# Side-chain replacements in a minibinder against a Veillonella DUF3310 protein

The starting design was a 64-residue minibinder of four helices, set against a largely helical surface of a DUF3310 domain-containing protein from an unclassified Veillonella. All structures and changes in binding described here came from computation, not experiment.

Target sequence: MNDNVNKPEYYNRGKIEVWEFIEDQGLDYHTGNAVKYIARAGFKDPSKEVEDLQKAIAFLDRKIKVLEGTTNVNTKITNFLDFTETLTSKQREFLENKFNVCVDMLSAAIDNCIREETMHAEKECIKWFHSMLTYSSLIKCKPVQQKVTDLFKELQDIGIF

Starting binder: MVLERIDLEIEYRKNPGPEAREKIRDVLSADGWSDALIDALFPSIEQFSVEELEDIRRFLEAQQ

Computed backbone of the complex, before any changes:
Amino acid sequence: MNDNVNKPEYYNRGKIEVWEFIEDQGLDYHTGNAVKYIARAGFKDPSKEVEDLQKAIAFLDRKIKVLEGTTNVNTKITNFLDFTETLTSKQREFLENKFNVCVDMLSAAIDNCIREETMHAEKECIKWFHSMLTYSSLIKCKPVQQKVTDLFKELQDIGIF
Amino acid sequence: MVLERIDLEIEYRKNPGPEAREKIRDVLSADGWSDALIDALFPSIEQFSVEELEDIRRFLEAQQ
């Protein structure tokens, strides 16, 4: 059977398999991926040790940003501040929903871009950022503007912009 | 005001050029967006088709 497909040797060099450690310690998606890349660095492909370490760092940075976004209460926009631009509640609901979908899709695309580092993955990040920016420019809300600014910085940090 | 903002993007897509870009930059600068983000926006404005922007405009107009 294809145990190397399910449990590759570069994750299974000792008494504890990497996925078992991740599950046992209850690591989340981002910290689990960081541990995965640390464990395989130099063993899956010796010529890519630096790249694997950089991926681990990128996932740790992503975890930090998730934690900072959660504590900043701008992961979902549930309370709009006063603006000179007047939106009806239905207009606001429409734009808010579209913006939040774009944020979720962009966050997933960033994770995929870190994992794949392909032109296709970069174009997905750009696509969702463009959509997110379009809706955010119509909302004119400071928490929304700050979220866009934070995600733009994340994209700059991974080399997209 | 929201319809005017969409109309600027639609006009740009139909007639791109430096004058249209300046109008959009002026609005975004007044709203507090950084120059770096505004510069990144101009390639992305062309990602939405005119039809998609007009669909958004119709929905927002219907919800006035």
């Amino acid at each position: 059977m294809n145990d190397n497909v399910n449990k590759p040797e570069y994750y299974n060099r000792g008494k504890i398999e990497v996925w078992e450690f991740i599950e046992d310690q209850g690591l989340d998606y981002h910290t689990g991926n960081a541990v995965k890349y640390i464990a395989r660095a130099g063993f899956k492909d010796p010529s890519k040790e630096v790249e694997d370490l950089q991926k681990a760092i990128a996932f740790l940075d992503r975890k930090i940003k998730v934690l900072e976004g959660t504590t900043n209460v701008n992961t979902k926009i549930t309370n709009f501040l006063d603006f000179t631009e007047t939106l009806t509640s239905k207009q606001r609901e429409f734009l808010e929903n579209k913006f939040n979908v774009c944020v979720d899709m962009l966050s997933a695309a960033i994770d995929n871009c870190i994992r794949e580092e392909t032109m296709h993955a970069e174009k997905e990040c750009i696509k969702w950022f463009h959509s997110m920016l379009t809706y955010s420019s119509l909302i004119k809300c400071k928490p929304v503007q700050q979220k866009v600014t934070d995600l733009f910085k994340e994209l700059q940090d991974i080399g997209i912009f | 005001m929201v319809l005017e903002r969409i109309d600027l993007e639609i006009e740009y897509r139909k007639n791109p050029g430096p004058e249209a870009r300046e109008k959009i930059r002026d609005v975004l600068s007044a709203d507090g967006w950084s120059d770096a983000l505004i510069d990144a926006l101009f390639p992305s404005i062309e990602q939405f088709s005119v039809e998609e922007l007009e669909d958004i405009r119709r929905f927002l107009e219907a919800q006035q």

Binder helix 1 placed Val2, Arg5 and Ile6 against target Leu138, while Asp31 in helix 2 formed a salt bridge with target Lys140. Helix 3 lay along target His130, Leu133 and Phe152, the following loop reached Tyr135, and helix 4 covered the region from Thr88 to Leu95. Throughout, residues numbered up to 64 belong to the binder and higher numbers to the target. Each mutant was compared with the parent, the best design at that point.

## 1. S44K

The S44K mutant was predicted to bind worse. Ser44, in helix 3, had rested against target His130. No reliable pose emerged with lysine, but a long, charged side chain may have been difficult to accommodate there.

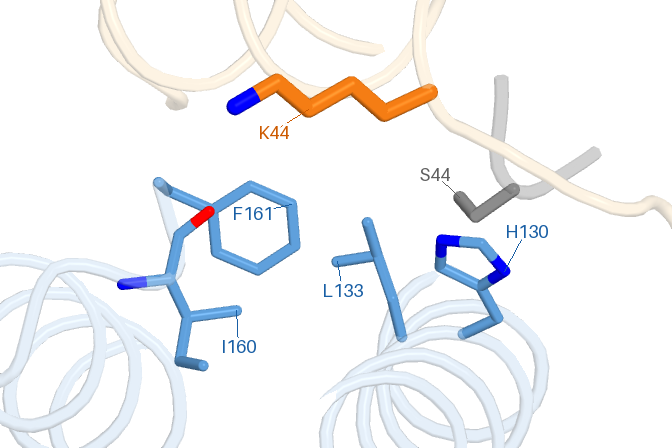
S44K overlaid on the parent's pose near target His130 and Leu133, with the old side chain gray, the new one orange and target residues blue. These views use one predicted model apiece and draw its polar contacts as dashes; the discussion ignores those that don't recur across predictions.

## 2. L37Q

With L37Q, the modelled interface deteriorated sharply. Leu37 in helix 3 had packed against target Phe129, Leu133 and Phe152. The mutant could not be placed with confidence; presumably a polar amide was a poor substitute for leucine among these hydrophobic groups.

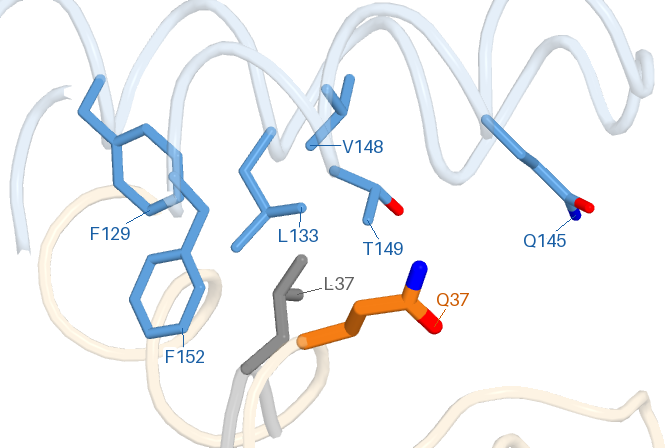
L37Q overlaid on the parent's pose, with target Phe129, Leu133 and Phe152.

## 3. I56Y

I56Y was predicted to impair binding severely. Ile56 in helix 4 had lain against target Tyr135. The larger, rigid tyrosine may have crowded this contact, although the mutant's pose was too uncertain to show it.

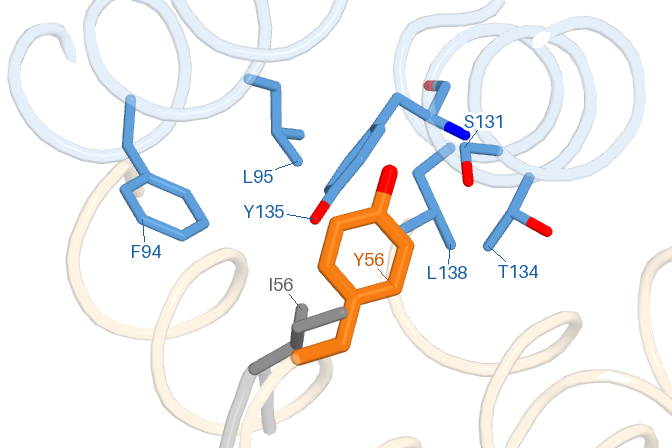
I56Y superposed on the parent's pose near target Phe94 and Tyr135.

## 4. V2R

Replacement V2R gave a mutant predicted to bind far worse. Val2 in helix 1 had touched target Leu87 and Leu138 and made a backbone hydrogen bond to Glu85. No dependable pose was obtained, but arginine's length and charge probably suited the two leucines poorly.

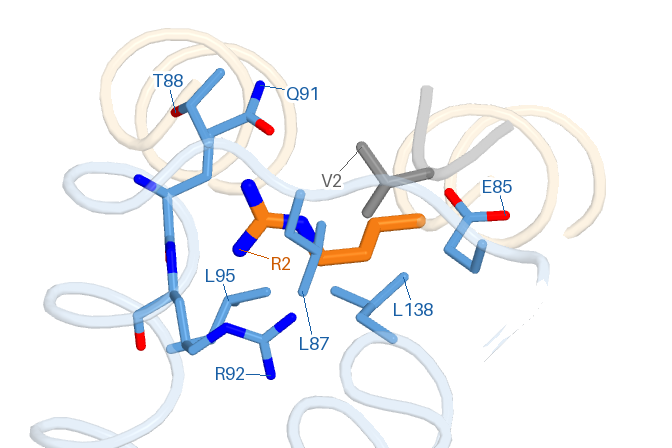
V2R overlaid on the parent's pose, with target Glu85, Leu87 and Leu138.

## 5. L41N

L41N left predicted binding essentially unchanged. Asparagine kept the contact that Leu41 in helix 3 had made with target Leu133, and Leu37 additionally reached Val148. Position 41 apparently tolerated a polar group, but the starting design remained the parent.

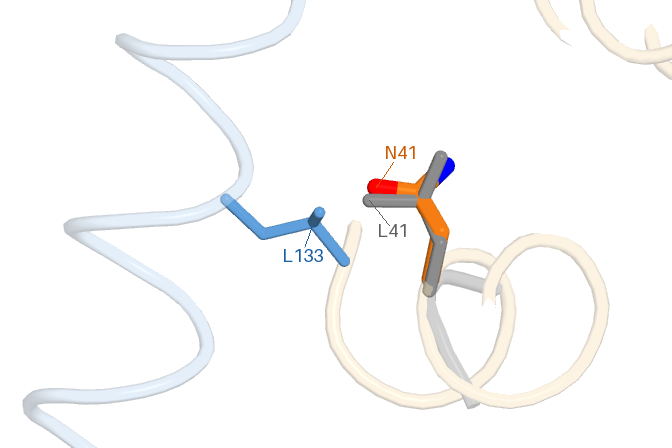
L41N beside target Leu133.

## 6. Q63N

The modelled interface improved greatly with Q63N, and this mutant became the parent. In helix 4, the shorter asparagine retained glutamine's backbone hydrogen bond to target Thr88 and its packing against Lys90. Elsewhere, Ser44 gained a backbone hydrogen bond to His130 and Leu60 lost contact with Phe94. These small shifts did not readily explain so large a gain.

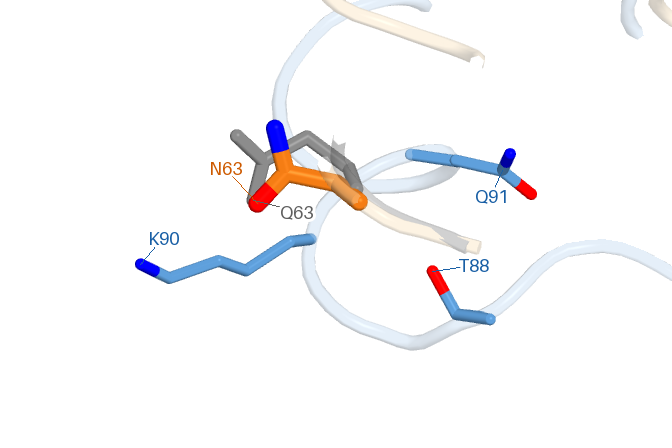
Q63N with target Thr88, Lys90 and Gln91.

## 7. S44A

S44A was predicted to improve binding greatly and was carried forward. Alanine lost serine's backbone hydrogen bond to target His130 but still packed there, reached Leu133 and made a backbone hydrogen bond to Thr134. Glu9 and Leu28 also engaged target Ser137, while Val2, Leu37 and Ala40 lost some hydrophobic packing. Together with the lysine result, this suggested that a small, nonpolar, helix-favoring residue let helix 3 settle against the target.

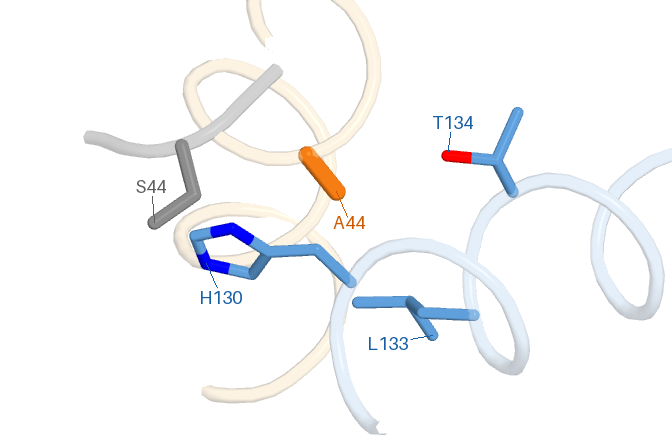
S44A, with the old binder laid onto the new pose, near target His130, Leu133 and Thr134.

## 8. L41M

Predicted binding held steady with L41M, which was not retained. Methionine packed against target Leu133 and Ser137, as leucine did in this parent, consistent with a flexible side chain of similar size filling the same space.

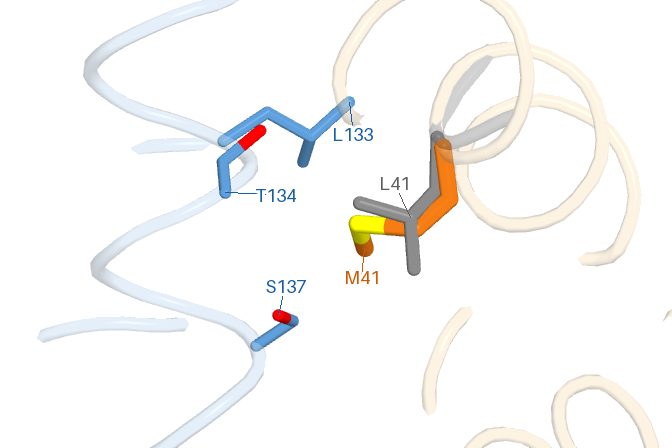
L41M with target Leu133, Thr134 and Ser137.

## 9. R5K

The R5K mutant was predicted to bind worse. Like arginine, lysine in helix 1 hydrogen-bonded to the backbone of target Ser137 and packed on Leu138. However, Glu9 and Leu28 lost their contacts with Ser137, and Ala36 its contact with Phe152, although some packing appeared elsewhere. Arginine's broader guanidinium group may have supported the surrounding arrangement better than charge alone could.

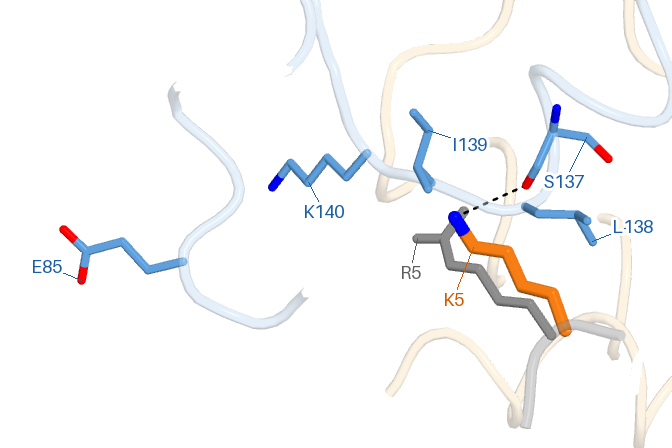
R5K near target Ser137 and Leu138.

## 10. E9L

With E9L the modelled interface improved, giving a new parent. Position 9 in helix 1 exchanged a hydrogen bond to target Ser137 for packing against Leu138, and Leu37 gained contact with Thr149. Covering a hydrophobic side chain was probably worth more than a hydrogen bond that held a carboxylate at the interface.

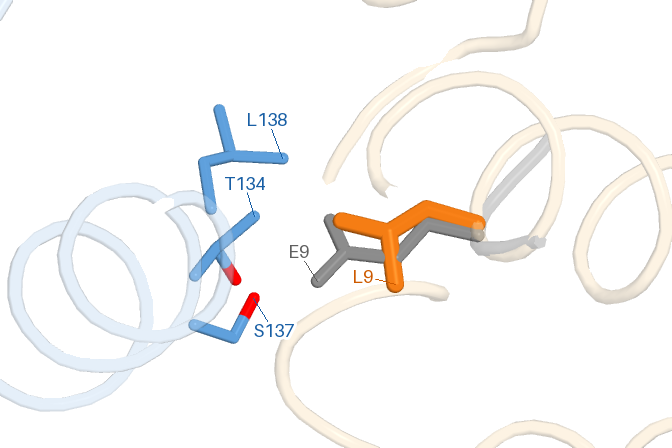
E9L with target Thr134, Ser137 and Leu138.

## 11. A36L

A36L made no appreciable difference to predicted binding and was set aside. Both alanine and leucine touched target Phe152 from helix 3, and the extra bulk found no new partner.

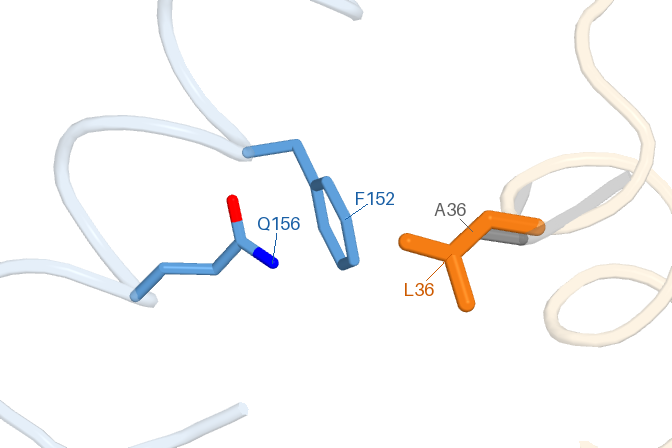
A36L beside target Phe152 and Gln156.

## 12. L60N

The L60N mutant was predicted to bind about as well as the parent, which was kept. Asparagine in helix 4 preserved the backbone hydrogen bond to target Gln91 but lost leucine's packing against Gln91 and Leu95. That packing therefore seemed dispensable in this design.

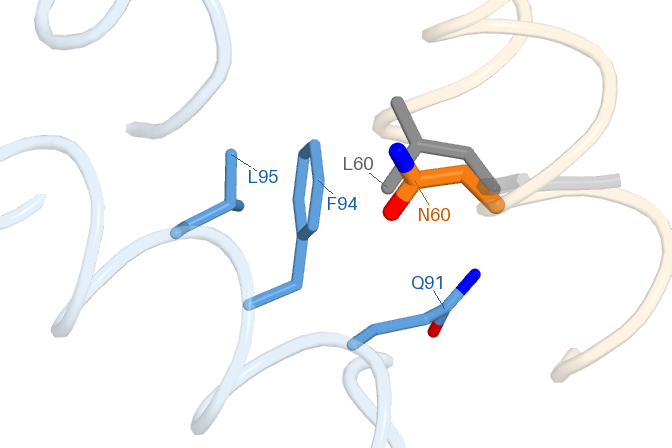
L60N with target Gln91, Phe94 and Leu95.

## 13. L41Y

L41Y was predicted to impair binding. Tyrosine kept the contacts with target Leu133 and Ser137 and added a hydrogen bond to Ser136, but Leu37 lost Thr149, and Gln47 lost its packing on Lys127 and hydrogen bond to Ser131. Since asparagine and methionine had been tolerated, the bulky ring was the likelier problem, perhaps shifting helix 3.

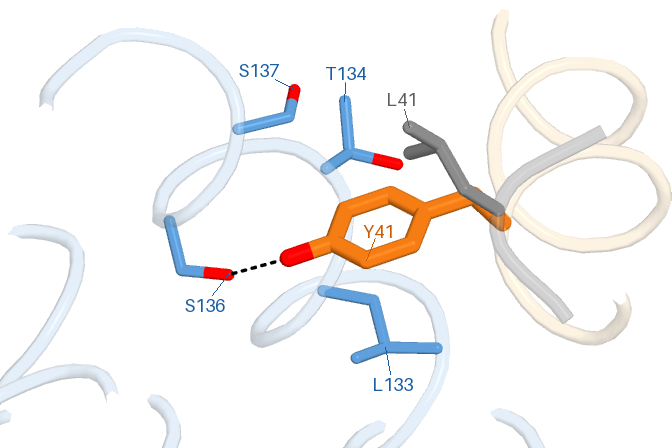
L41Y near target Leu133, Ser136 and Ser137.

## 14. L28K

The modelled interface neither improved nor deteriorated with L28K, so the parent stood. Leu28 in helix 2 had packed on target Ser137; lysine did so too and added hydrogen bonds to the backbones of Ser137 and Ile139. Arg5, however, lost its own bond to the Ser137 backbone, which may have offset the gain.

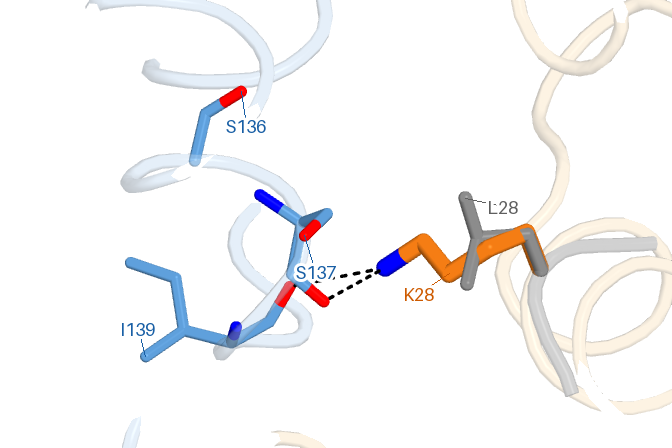
L28K with target Ser136, Ser137 and Ile139.

## 15. F48M

F48M had little effect on predicted binding and was not adopted. In the loop after helix 3, phenylalanine had packed against target Ser131, Thr134 and Tyr135, whereas methionine kept only Thr134. The contacts did not explain why this loss cost so little.

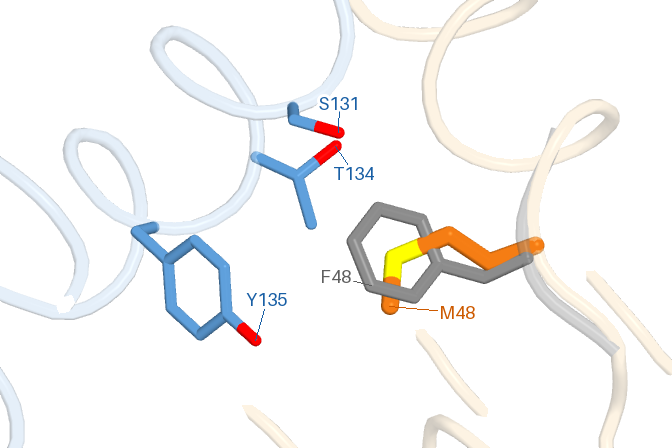
F48M with target Ser131, Thr134 and Tyr135.

## 16. Q47S

With Q47S, predicted binding stayed level and the parent was unchanged. Gln47 in helix 3 had hydrogen-bonded to target His130, Ser131 and the backbone of Lys127, while serine only grazed His130. Those bonds may have offered little advantage over bonds to water.

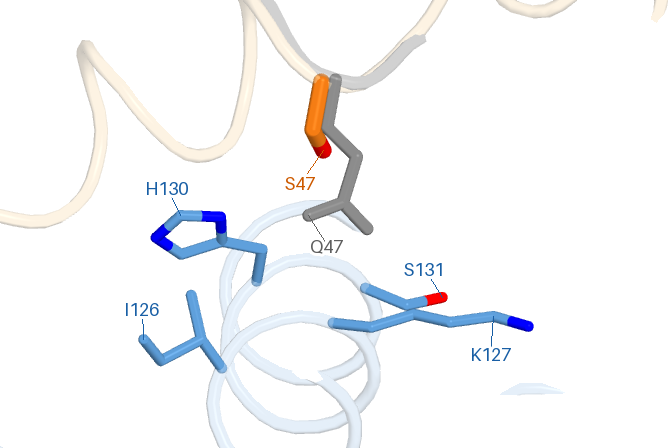
Q47S near target Lys127, His130 and Ser131.

## 17. I45V

The I45V mutant was predicted to bind much like the parent and was not kept. Either side chain in helix 3 only brushed target Thr134, so removing a methyl group probably sacrificed little.

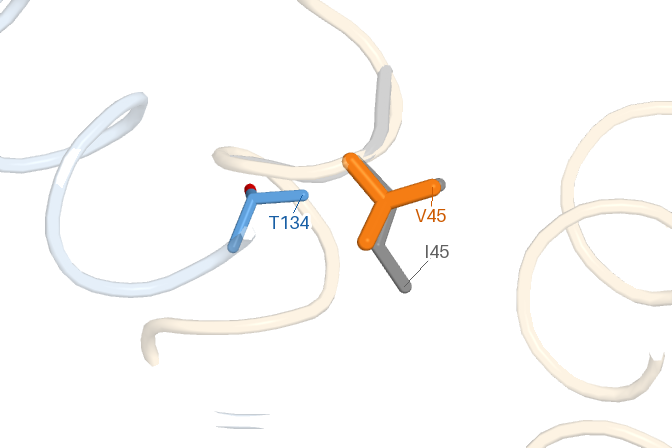
I45V beside target Thr134.

## 18. A30S

A30S left the modelled interface comparable and was not carried forward. Position 30 in helix 2 made only marginal contact with target Lys140, and the added hydroxyl found no partner on the target.

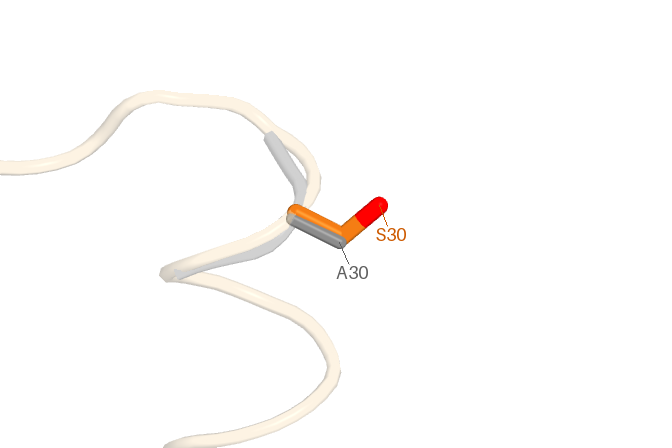
A30S, with no target residue near enough to be drawn.

## The resulting design and the target's preferences

The best design combined Q63N, S44A and E9L. Its interface was modelled with confidence, and it was predicted to bind far better than the starting design.

Final binder: MVLERIDLLIEYRKNPGPEAREKIRDVLSADGWSDALIDALFPAIEQFSVEELEDIRRFLEANQ

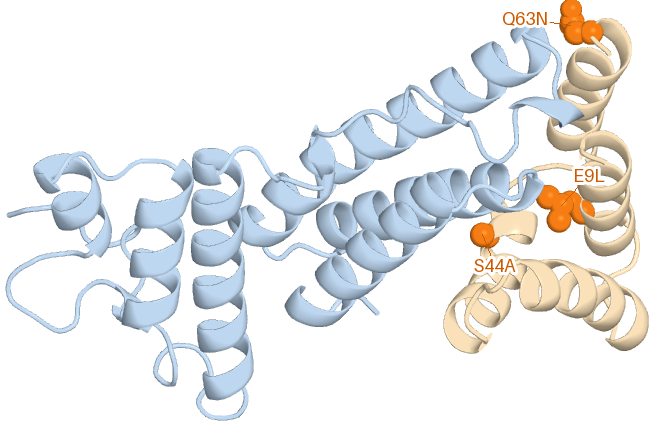
The final complex, with the target pale blue, the binder pale orange and side chains differing from the start as orange spheres.

The predictions favored aliphatic side chains on the target's hydrophobic patches: valine at binder position 2 against Leu87, leucine at 9 against Leu138, leucine at 37 against Val148 and Phe152, and isoleucine at 56 against Phe94 and Tyr135. They also favored a small alanine at 44 facing His130, arginine over lysine at 5 beside Ser137, and asparagine over glutamine at 63 near Thr88. Trp33 packed between target Leu133 and Val148 but was never varied.

Positions 28, 30, 36, 45, 47, 48 and 60 tolerated the single replacement tried at each, and extra hydrogen bonds alone did not ensure better predicted binding. The predictions argued against long, positively charged side chains at 2 and 44, a polar amide at 37, and bulky tyrosine at 41 or 56.